The target was an addiction module toxin of the RelE/StbE family from Cruoricaptor ignavus, or possibly one domain of it. The site was a largely hydrophobic face of its β-strands, bordered by a helix and by loops carrying polar groups, and the binder was a nanobody. All structures and outcomes here were computed, with every statement about binding resting on a prediction of the interface.

Target sequence: MAEIEIFWSEIAINQRKDIVKYWNKRNGNSNYSNRLNRLINKKLNTVKLHPKIGTLIENFDARMLHIENFGLVYQLKTNQVRILAFWDQRQDPEKLLEC

Starting nanobody: QVQLVETGGGLVQPGGSLKLSCAASGSTSGIFVYGWYRQAPGKQRELVATMLLGTITYSEDSVKGRFTISRDNAKNTVYLQMNSLKPEDTAVYYCNAYSSGGGVEEYWGQGTQVTVSS

Backbone model:
């Protein structure tokens, strides 16, 4: 079976890092961010097995799914899942555009 | 619900420029993708340009380098700057958006006519 590689774009990496930093600072520990990282990994393992489970975004040739209150947008390439964005959907759109 | 209204279409000479606007209203906070499509008479609607979260953009090869998608956050407005226009760019241009509220929902504007002719 072909191995599917997960690739995080620079934007998505920075978004994920900012989310972890925010929750670690707010909580004074890494308990939530560690749990969130496990949920991300679990969801990405599911995507590796079922690459088309995300809702198709035709005008961007990408797919979207949720991990708790976070949106994750990814593209399918040959043997690769490219994570384009990862953001808290409860946040003000103005803050999303600061990236 | 989201409403999309396009403006800025018109008649322009070959080599000219136009800037289309797409104003979004209603429940706009969940919009994460905007796109521009066009449809020429007798042809299928085709994607022109798209934007994810206001930062990641893509343009079709036929318009790459000539058309640019951008956004004004303060006005909930997305633009399509069209330069070096050709008669082949004549079409109705449609704004499109995806919102991530309770699911993923797609919205369309009613379109604006662009005519490139002498």
């Amino acid at each position: 079976m072909a191995e599917i590689e997960i690739f995080w774009s620079e934007i998505a990496i920075n978004q994920r890092k900012d989310i972890v930093k925010y929750w670690n600072k707010r909580n004074g520990n890494s308990n939530y961010s560690n749990r969130l990282n496990r949920l991300i990994n679990k969801k990405l393992n599911t995507v590796k097995l079922h690459p088309k489970i995300g809702t198709l975004i035709e005008n961007f040739d990408a797919r979207m799914l949720h991990i708790e209150n976070f949106g994750l947008v990814y593209q399918l390439k040959t043997n690769q899942v490219r994570i384009l964005a990862f953001w808290d959907q409860r946040q003000d759109p103005e803050k999303l555009l600061e990236c | 619900q989201v409403q999309l209204v396009e403006t800025g279409g018109g008649l322009v000479q070959p080599g000219g420029s136009l800037k289309l606007s797409c104003a979004a209203s209603g429940s706009t906070s969940g919009i994460f993708v905007y796109g521009w499509y066009r449809q020429a008479p007798g042809k299928q609607r085709e994607l022109v340009a798209t934007m994810l979260l206001g930062t990641i953009t893509y343009s079709e090869d036929s318009v790459k380098g000539r058309f640019t998608i951008s956004r004004d956050n303060a006005k909930n407005t997305v633009y399509l700057q069209m330069n070096s226009l050709k008669p082949e760019d004549t079409a109705v241009y449609y704004c499109n958006a995806y919102s991530s509220g309770g699911g993923v929902e797609e919205y369309w504007g009613q379109g604006t006519q662009v005519t490139v002719s002498s």

Numbering runs sequentially along each chain, without an antibody scheme. In the starting model, F32 of CDR1 lay against the target's I57, M64, V73 and W87, while L52, L53 and I56 of CDR2 together covered its I11, F60, V73, L84 and W87. The nanobody's Y37, L47, T50, N96 and Y98 surrounded the target's loop residue N59. Each mutant was compared with the parent sequence, meaning the best design up to that point, and all substitutions were in the nanobody.

The first mutant was T55->Y/Y58->K, in CDR2, where T55 had only grazed the target's I11 and Y58 had made no stable contact. The pair was predicted to weaken binding greatly. No reliable pose emerged, so the loss could not be traced to either side chain.

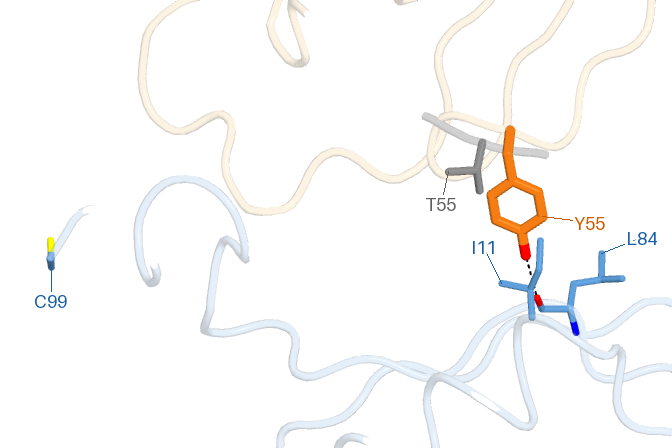
T55->Y beside the target's I11, L84 and C99, with the old side chain gray, the new one orange and target residues blue. Each close-up shows one of several predicted models, with close polar atoms joined by dashes; only those that persist from model to model count as bonds in the text.

Y34->W/N96->F enlarged a CDR1 residue that brushed the target's N59 and replaced a CDR3 residue that hydrogen-bonded to it. Predicted binding weakened. The complex could not be modelled with confidence, but phenylalanine has no way to replace an amide's hydrogen bond, making position 96 a reasonable suspect.

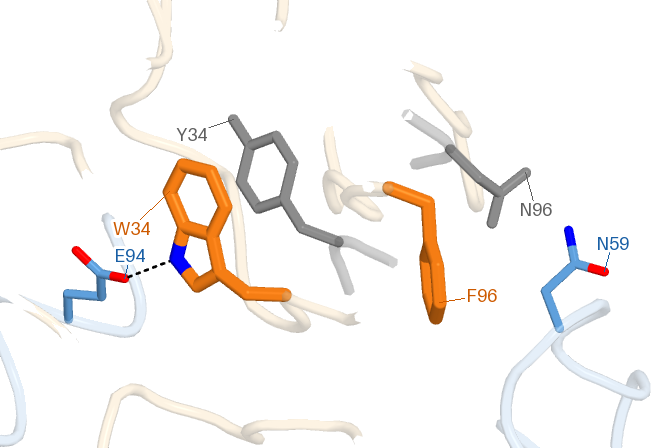
N96->F and Y34->W with the target's N59 and E94.

In G54->N/T55->Y, the original CDR2 residues had made only glancing contact with the target's L97 and I11, respectively. This mutant was predicted to strengthen binding greatly and became the parent sequence. N54 rested on L97, while Y55 packed against I11 and hydrogen-bonded to Q15 of the target helix. The nanobody's V33 also reached the target's N59 and F60, and its Y37 gained a hydrogen bond to N59. The larger side chains probably filled unused space, though their contributions could not be separated. Tyrosine at 55 was evidently acceptable in this setting.

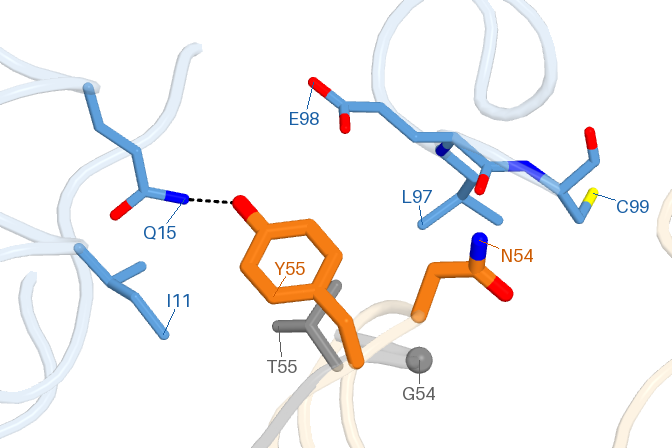
G54->N and T55->Y among the target's I11, Q15, L97, E98 and C99.

Y34->Q/T50->I altered the marginal Y34 along with T50 of CDR2, which had hydrogen-bonded to the target's N59 and packed against both N59 and F60. The prediction was for weaker binding. Q34 found no lasting partner, I50 kept only F60, and the new contacts of V33 and Y37 disappeared. Losing the threonine hydroxyl may have loosened the arrangement around N59.

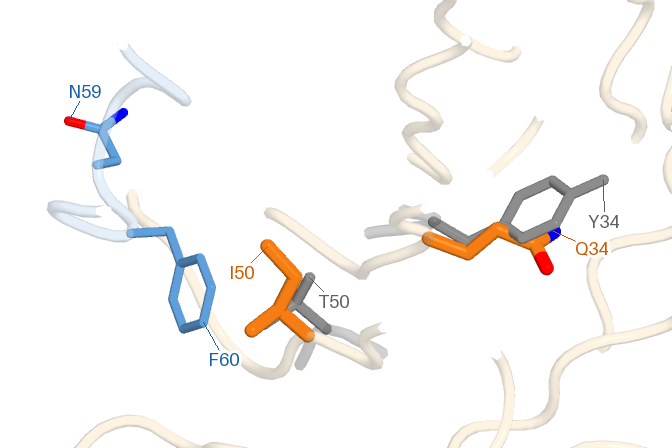
T50->I and Y34->Q with the target's N59 and F60.

Next came Y34->W/Y58->K, at two tyrosines that lightly touched the target's N59 and F60, respectively. It was predicted to weaken binding. W34 stayed peripheral, K58 packed on F60 and hydrogen-bonded to its backbone, and the nanobody's T50 bonded to the backbone of N59. However, V33 and Y37 again lost their recent gains, which perhaps outweighed the additions.

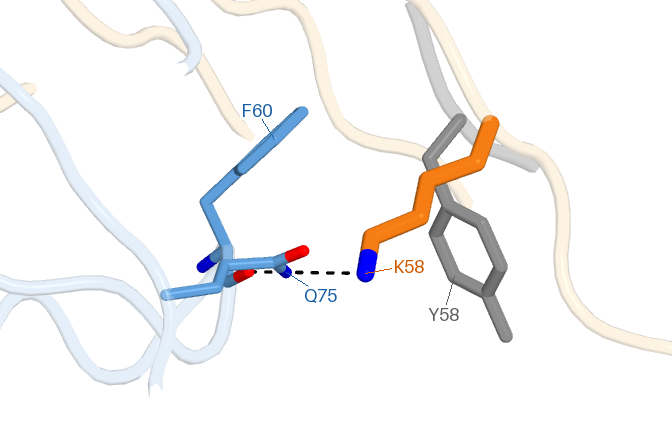
Y58->K near the target's F60 and Q75.

Y58->K/E106->N paired the same substitution beside the target's F60 with one at a CDR3 glutamate that had no steady partner. Binding was predicted to weaken. K58 lay against F60 and N106 stayed free, so the contacts offered no explanation, although lysine at 58 had now appeared in three unfavorable mutants.

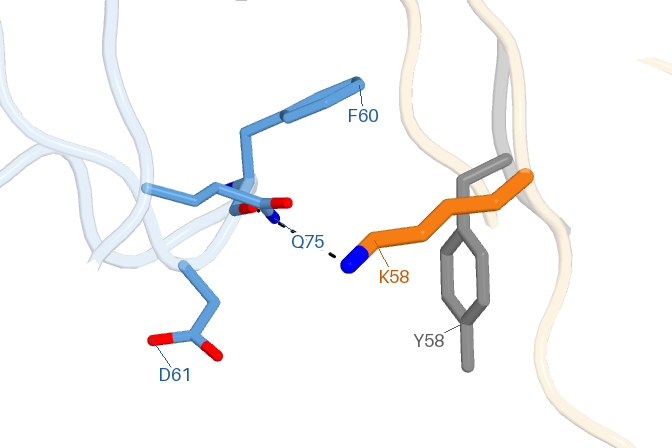
Y58->K with the target's F60, D61 and Q75.

T50->I/S100->G removed two hydroxyls, one bonded to the target's N59 and the other, in CDR3, to its Q89. The mutant was predicted to weaken binding. I50 again held only F60, and G100 made a backbone hydrogen bond to the target's H66 in place of the Q89 contact. The nanobody's Y37 switched its hydrogen bond from N59 to the target's E58 backbone, and V33 lost N59 and F60. Although L53 and Y58 gained packing, both isoleucine mutants had disturbed the same region, suggesting that N59 needed a polar neighbor at 50.

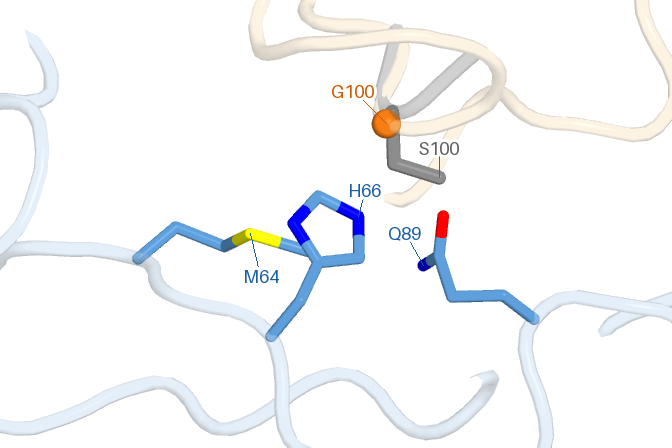
S100->G with the target's M64, H66 and Q89.

L53->I/Y55->R changed the CDR2 leucine lying on the target's W87 and the tyrosine engaging its I11 and Q15. Predicted binding fell sharply. I53 merely skimmed the target's Q15, A85 and P93, R55 kept I11 without the hydrogen bond, and the nanobody's Y98 lost its bond to the E58 backbone. Isoleucine branches closer to the main chain than leucine and may have fitted poorly, though the new charge could also have contributed.

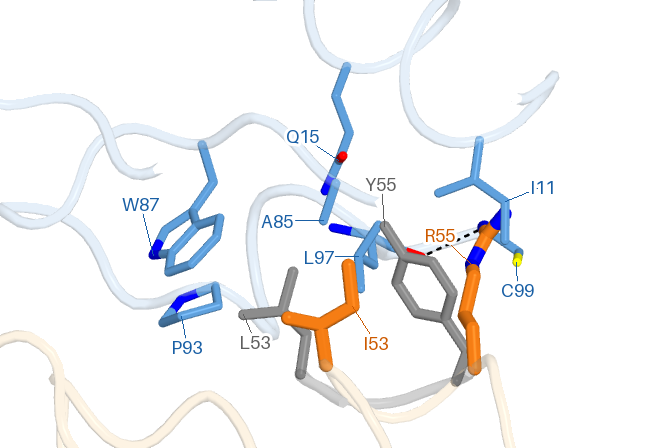
L53->I and Y55->R with target residues including I11, Q15, A85, W87 and P93.

In G35->S/L53->I, the same substitution over the target's W87 accompanied one at a CDR1 glycine just touching its N59. This too was predicted to weaken binding greatly. S35 hydrogen-bonded to N59 and I53 packed against the target's A85 and W87, but the nanobody's V33 and T50 stopped packing on N59. Even a small side chain at 35 may have displaced its neighbors, and any cost of I53 could not simply be a loss of contact with W87.

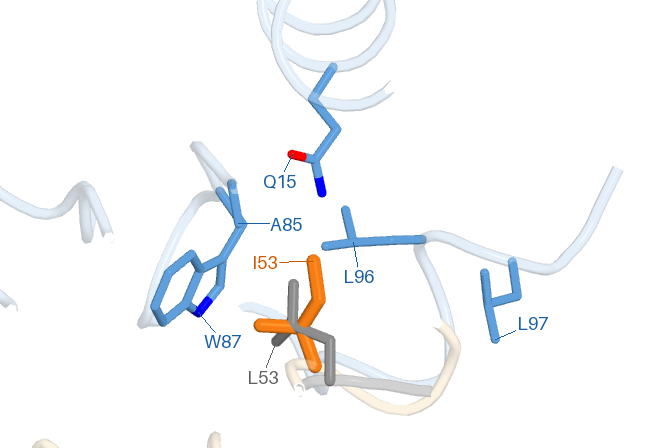
L53->I among the target's Q15, A85, W87, L96 and L97.

Y34->W/E106->N combined substitutions at the tyrosine brushing the target's N59 and the unengaged CDR3 glutamate. Together they were predicted to strengthen binding, and both entered the parent sequence. The contacts did not explain the gain: W34 remained marginal, N106 had no partner, and Y55 even lost its hydrogen bond to the target's Q15. Since each substitution had fared poorly alongside Y58->K, the lysine now looked the likelier cause of those losses.

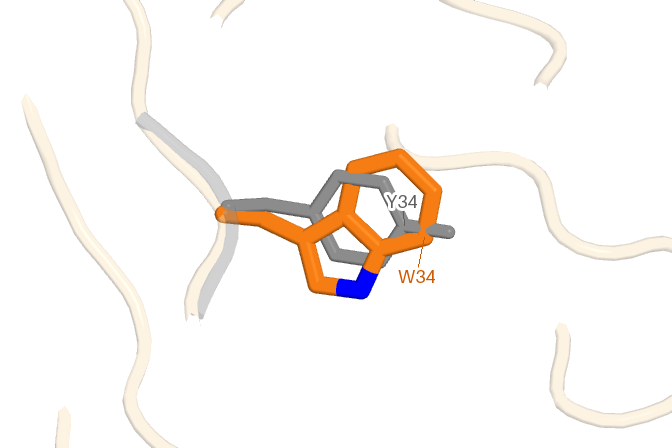
Y34->W, with no target residue close enough to be drawn.

I56->A/Y98->D replaced the CDR2 isoleucine covering the target's I11 and L84, and the CDR3 tyrosine that packed on its I57 and hydrogen-bonded to its E58 backbone. A large weakening of binding was predicted. There was no dependable pose to inspect. Both substitutions removed nonpolar surface, and the aspartate may also have been repelled by the acidic E58.

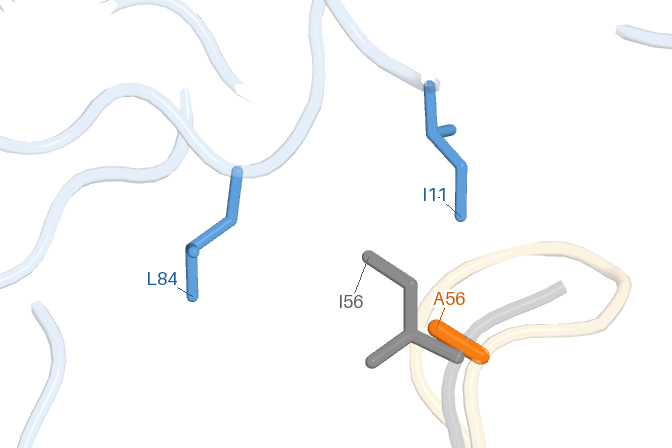
I56->A, overlaid on the earlier design's pose, with the target's I11 and L84.

G35->H/Y58->I put a ring on the glycine beside the target's N59 and changed a tyrosine that had no persistent contact in this parent. It was predicted to weaken binding substantially. H35 reached the target's F60 and I58 touched nothing consistently, while the nanobody's V33 and T50 both lost N59, including the threonine's hydrogen bond. The resemblance to the serine mutant suggested crowding at 35.

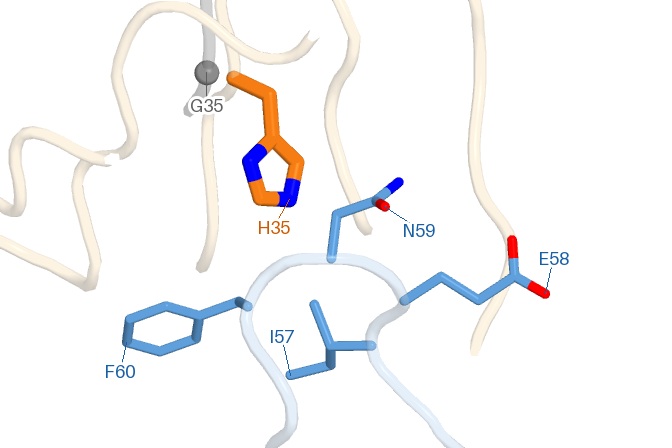
G35->H beside the target's I57, E58, N59 and F60.

G35->R/Y55->I again changed the glycine near the target's N59, now with the tyrosine resting on its I11. Modelled binding was much weaker. No trustworthy pose was obtained. Arginine would be hard to accommodate where serine and histidine already seemed intrusive, so the result said little about isoleucine at 55.

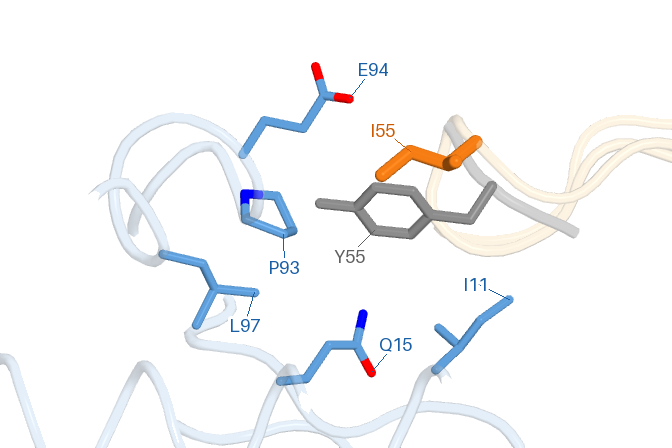
Y55->I, overlaid on the earlier design's pose, with the target's I11, Q15, P93, E94 and L97.

Y98->R/S100->T changed two CDR3 residues, the tyrosine on the target's I57 and E58 backbone and the serine bonded to its Q89. The pair was predicted to weaken binding greatly. R98 preserved the backbone bond but left I57, and T100 traded Q89 for the target's M64. The nanobody shifted, gaining CDR2 contacts while F32 lost the target's M64 and V73 and V33 lost I57. The hydrogen bond at 98 was apparently insufficient to hold the pose, hinting that the ring mattered.

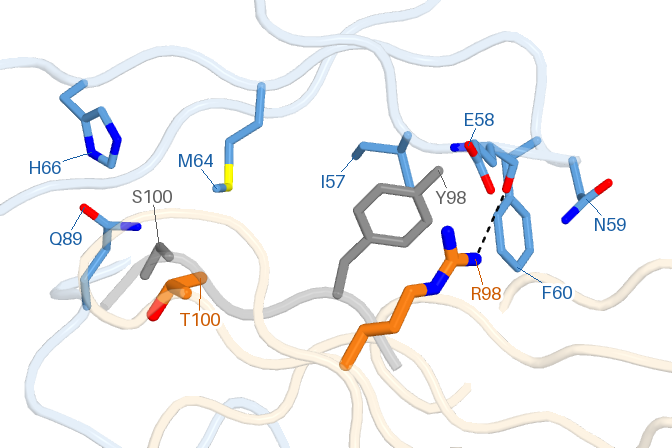
Y98->R and S100->T with target residues including I57, E58, M64, H66 and Q89.

S29->T/Y98->G altered a CDR1 serine without a regular partner and removed the side chain lying on the target's I57. Binding was predicted to be far weaker. The model gave no convincing pose. Glycine supplies neither the packing nor the hydroxyl of tyrosine, so it seemed a likelier cause than the conservative change at 29.

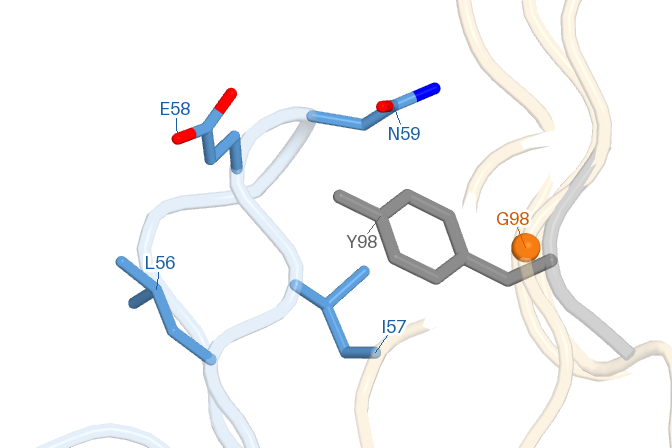
Y98->G, overlaid on the earlier design's pose, with the target's L56, I57, E58 and N59.

In S29->D/N54->S, the free serine was changed along with N54, which in this parent hydrogen-bonded to the target's E94. Predicted binding was essentially unchanged, and the parent sequence was kept. D29 just reached the target's Q89, and S54 only brushed E94. The lost hydrogen bond was probably worth little, as is common at an exposed edge, unless the two effects cancelled.

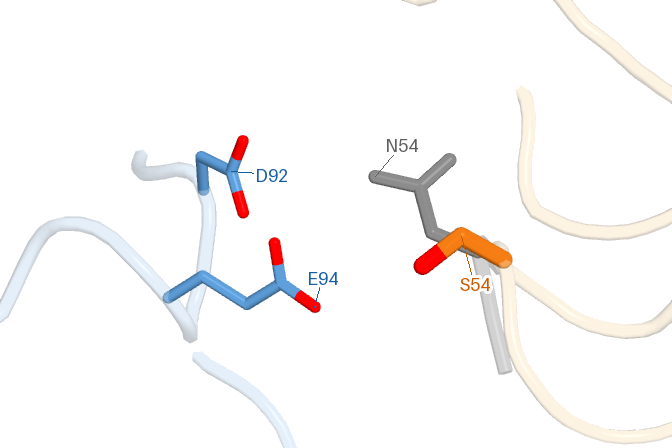
N54->S near the target's D92 and E94.

Y55->V/I56->L changed adjacent CDR2 residues, both packed on the target's I11, with I56 also touching its L84. The mutant was predicted to strengthen binding and became the parent sequence. V55 retained I11, while L56 moved onto the target's F60. The pair may have fitted this hydrophobic surface more comfortably, and it showed that neither a ring nor a hydrogen bond was required at 55.

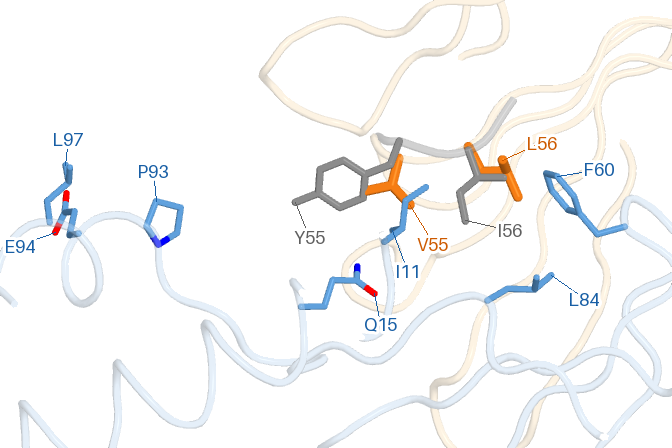
Y55->V and I56->L with target residues including I11, Q15, F60 and L84.

F32->L/Y98->T replaced the phenylalanine spanning the target's I57, M64, V73 and W87, and the tyrosine engaging its I57, E58 backbone and N59. It was predicted to weaken binding markedly. L32 no longer reached V73, T98 had no stable contact, and the pose shifted. The nanobody's S29, L52 and L56 found new partners, but V33 lost the target's I57 and N59, and Y37 lost its hydrogen bond. The smaller side chains probably left the interface underfilled, consistent with the other replacements of Y98.

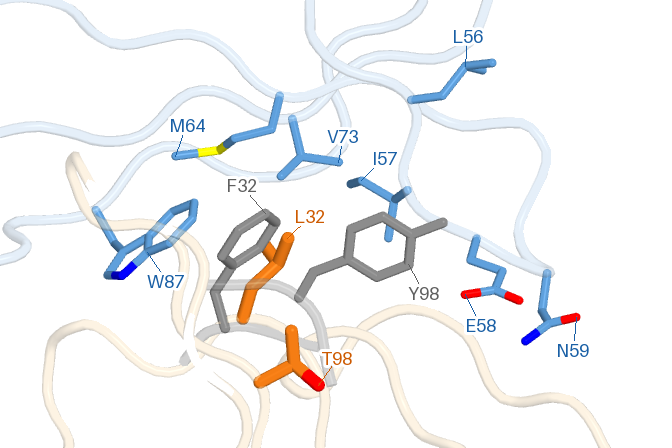
F32->L and Y98->T with target residues including I57, E58, N59, M64, V73 and W87.

The best design overall carried Y34->W/G54->N/T55->V/I56->L/E106->N. It had a confidently modelled interface and was predicted to bind far more strongly than the starting nanobody.

Final nanobody: QVQLVETGGGLVQPGGSLKLSCAASGSTSGIFVWGWYRQAPGKQRELVATMLLNVLTYSEDSVKGRFTISRDNAKNTVYLQMNSLKPEDTAVYYCNAYSSGGGVENYWGQGTQVTVSS

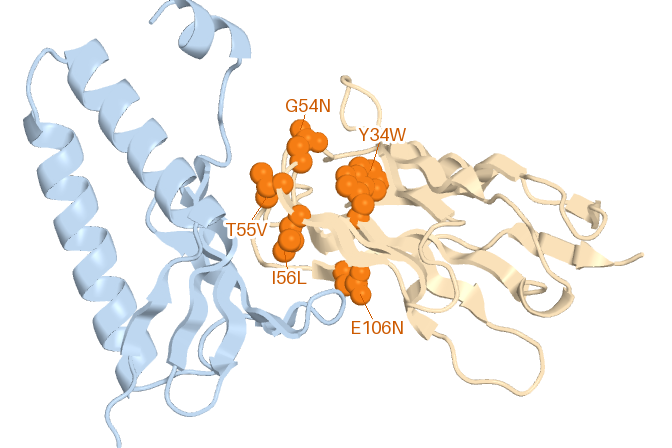
The final complex, with the target pale blue, the nanobody pale orange and side chains differing from the start as orange spheres.

The predictions favored a binder that covered the target's hydrophobic strands and enclosed its N59 with polar partners. On the nanobody, that meant aromatic F32 over the target's I57, M64, V73 and W87, and Y98 packed on I57 while bonding to the E58 backbone. Aliphatic V33, L52, L53, V55, L56 and V104 extended the cover, with leucine apparently preferable to isoleucine against W87 and valine sufficient against I11. The nanobody's Y37, T50 and N96 supplied hydrogen bonds to N59, glycine at 35 seemed to leave them room, and S100 bonded to the target's H66 and Q89.

Because substitutions came in pairs, the cautions remained inferences. The predictions argued against replacing Y98, adding a side chain at 35, making 50 or 96 nonpolar, or placing lysine at 58. New hydrogen bonds at the margins did not appear to compensate for disturbing the packing and polar contacts around the target's I57 and N59.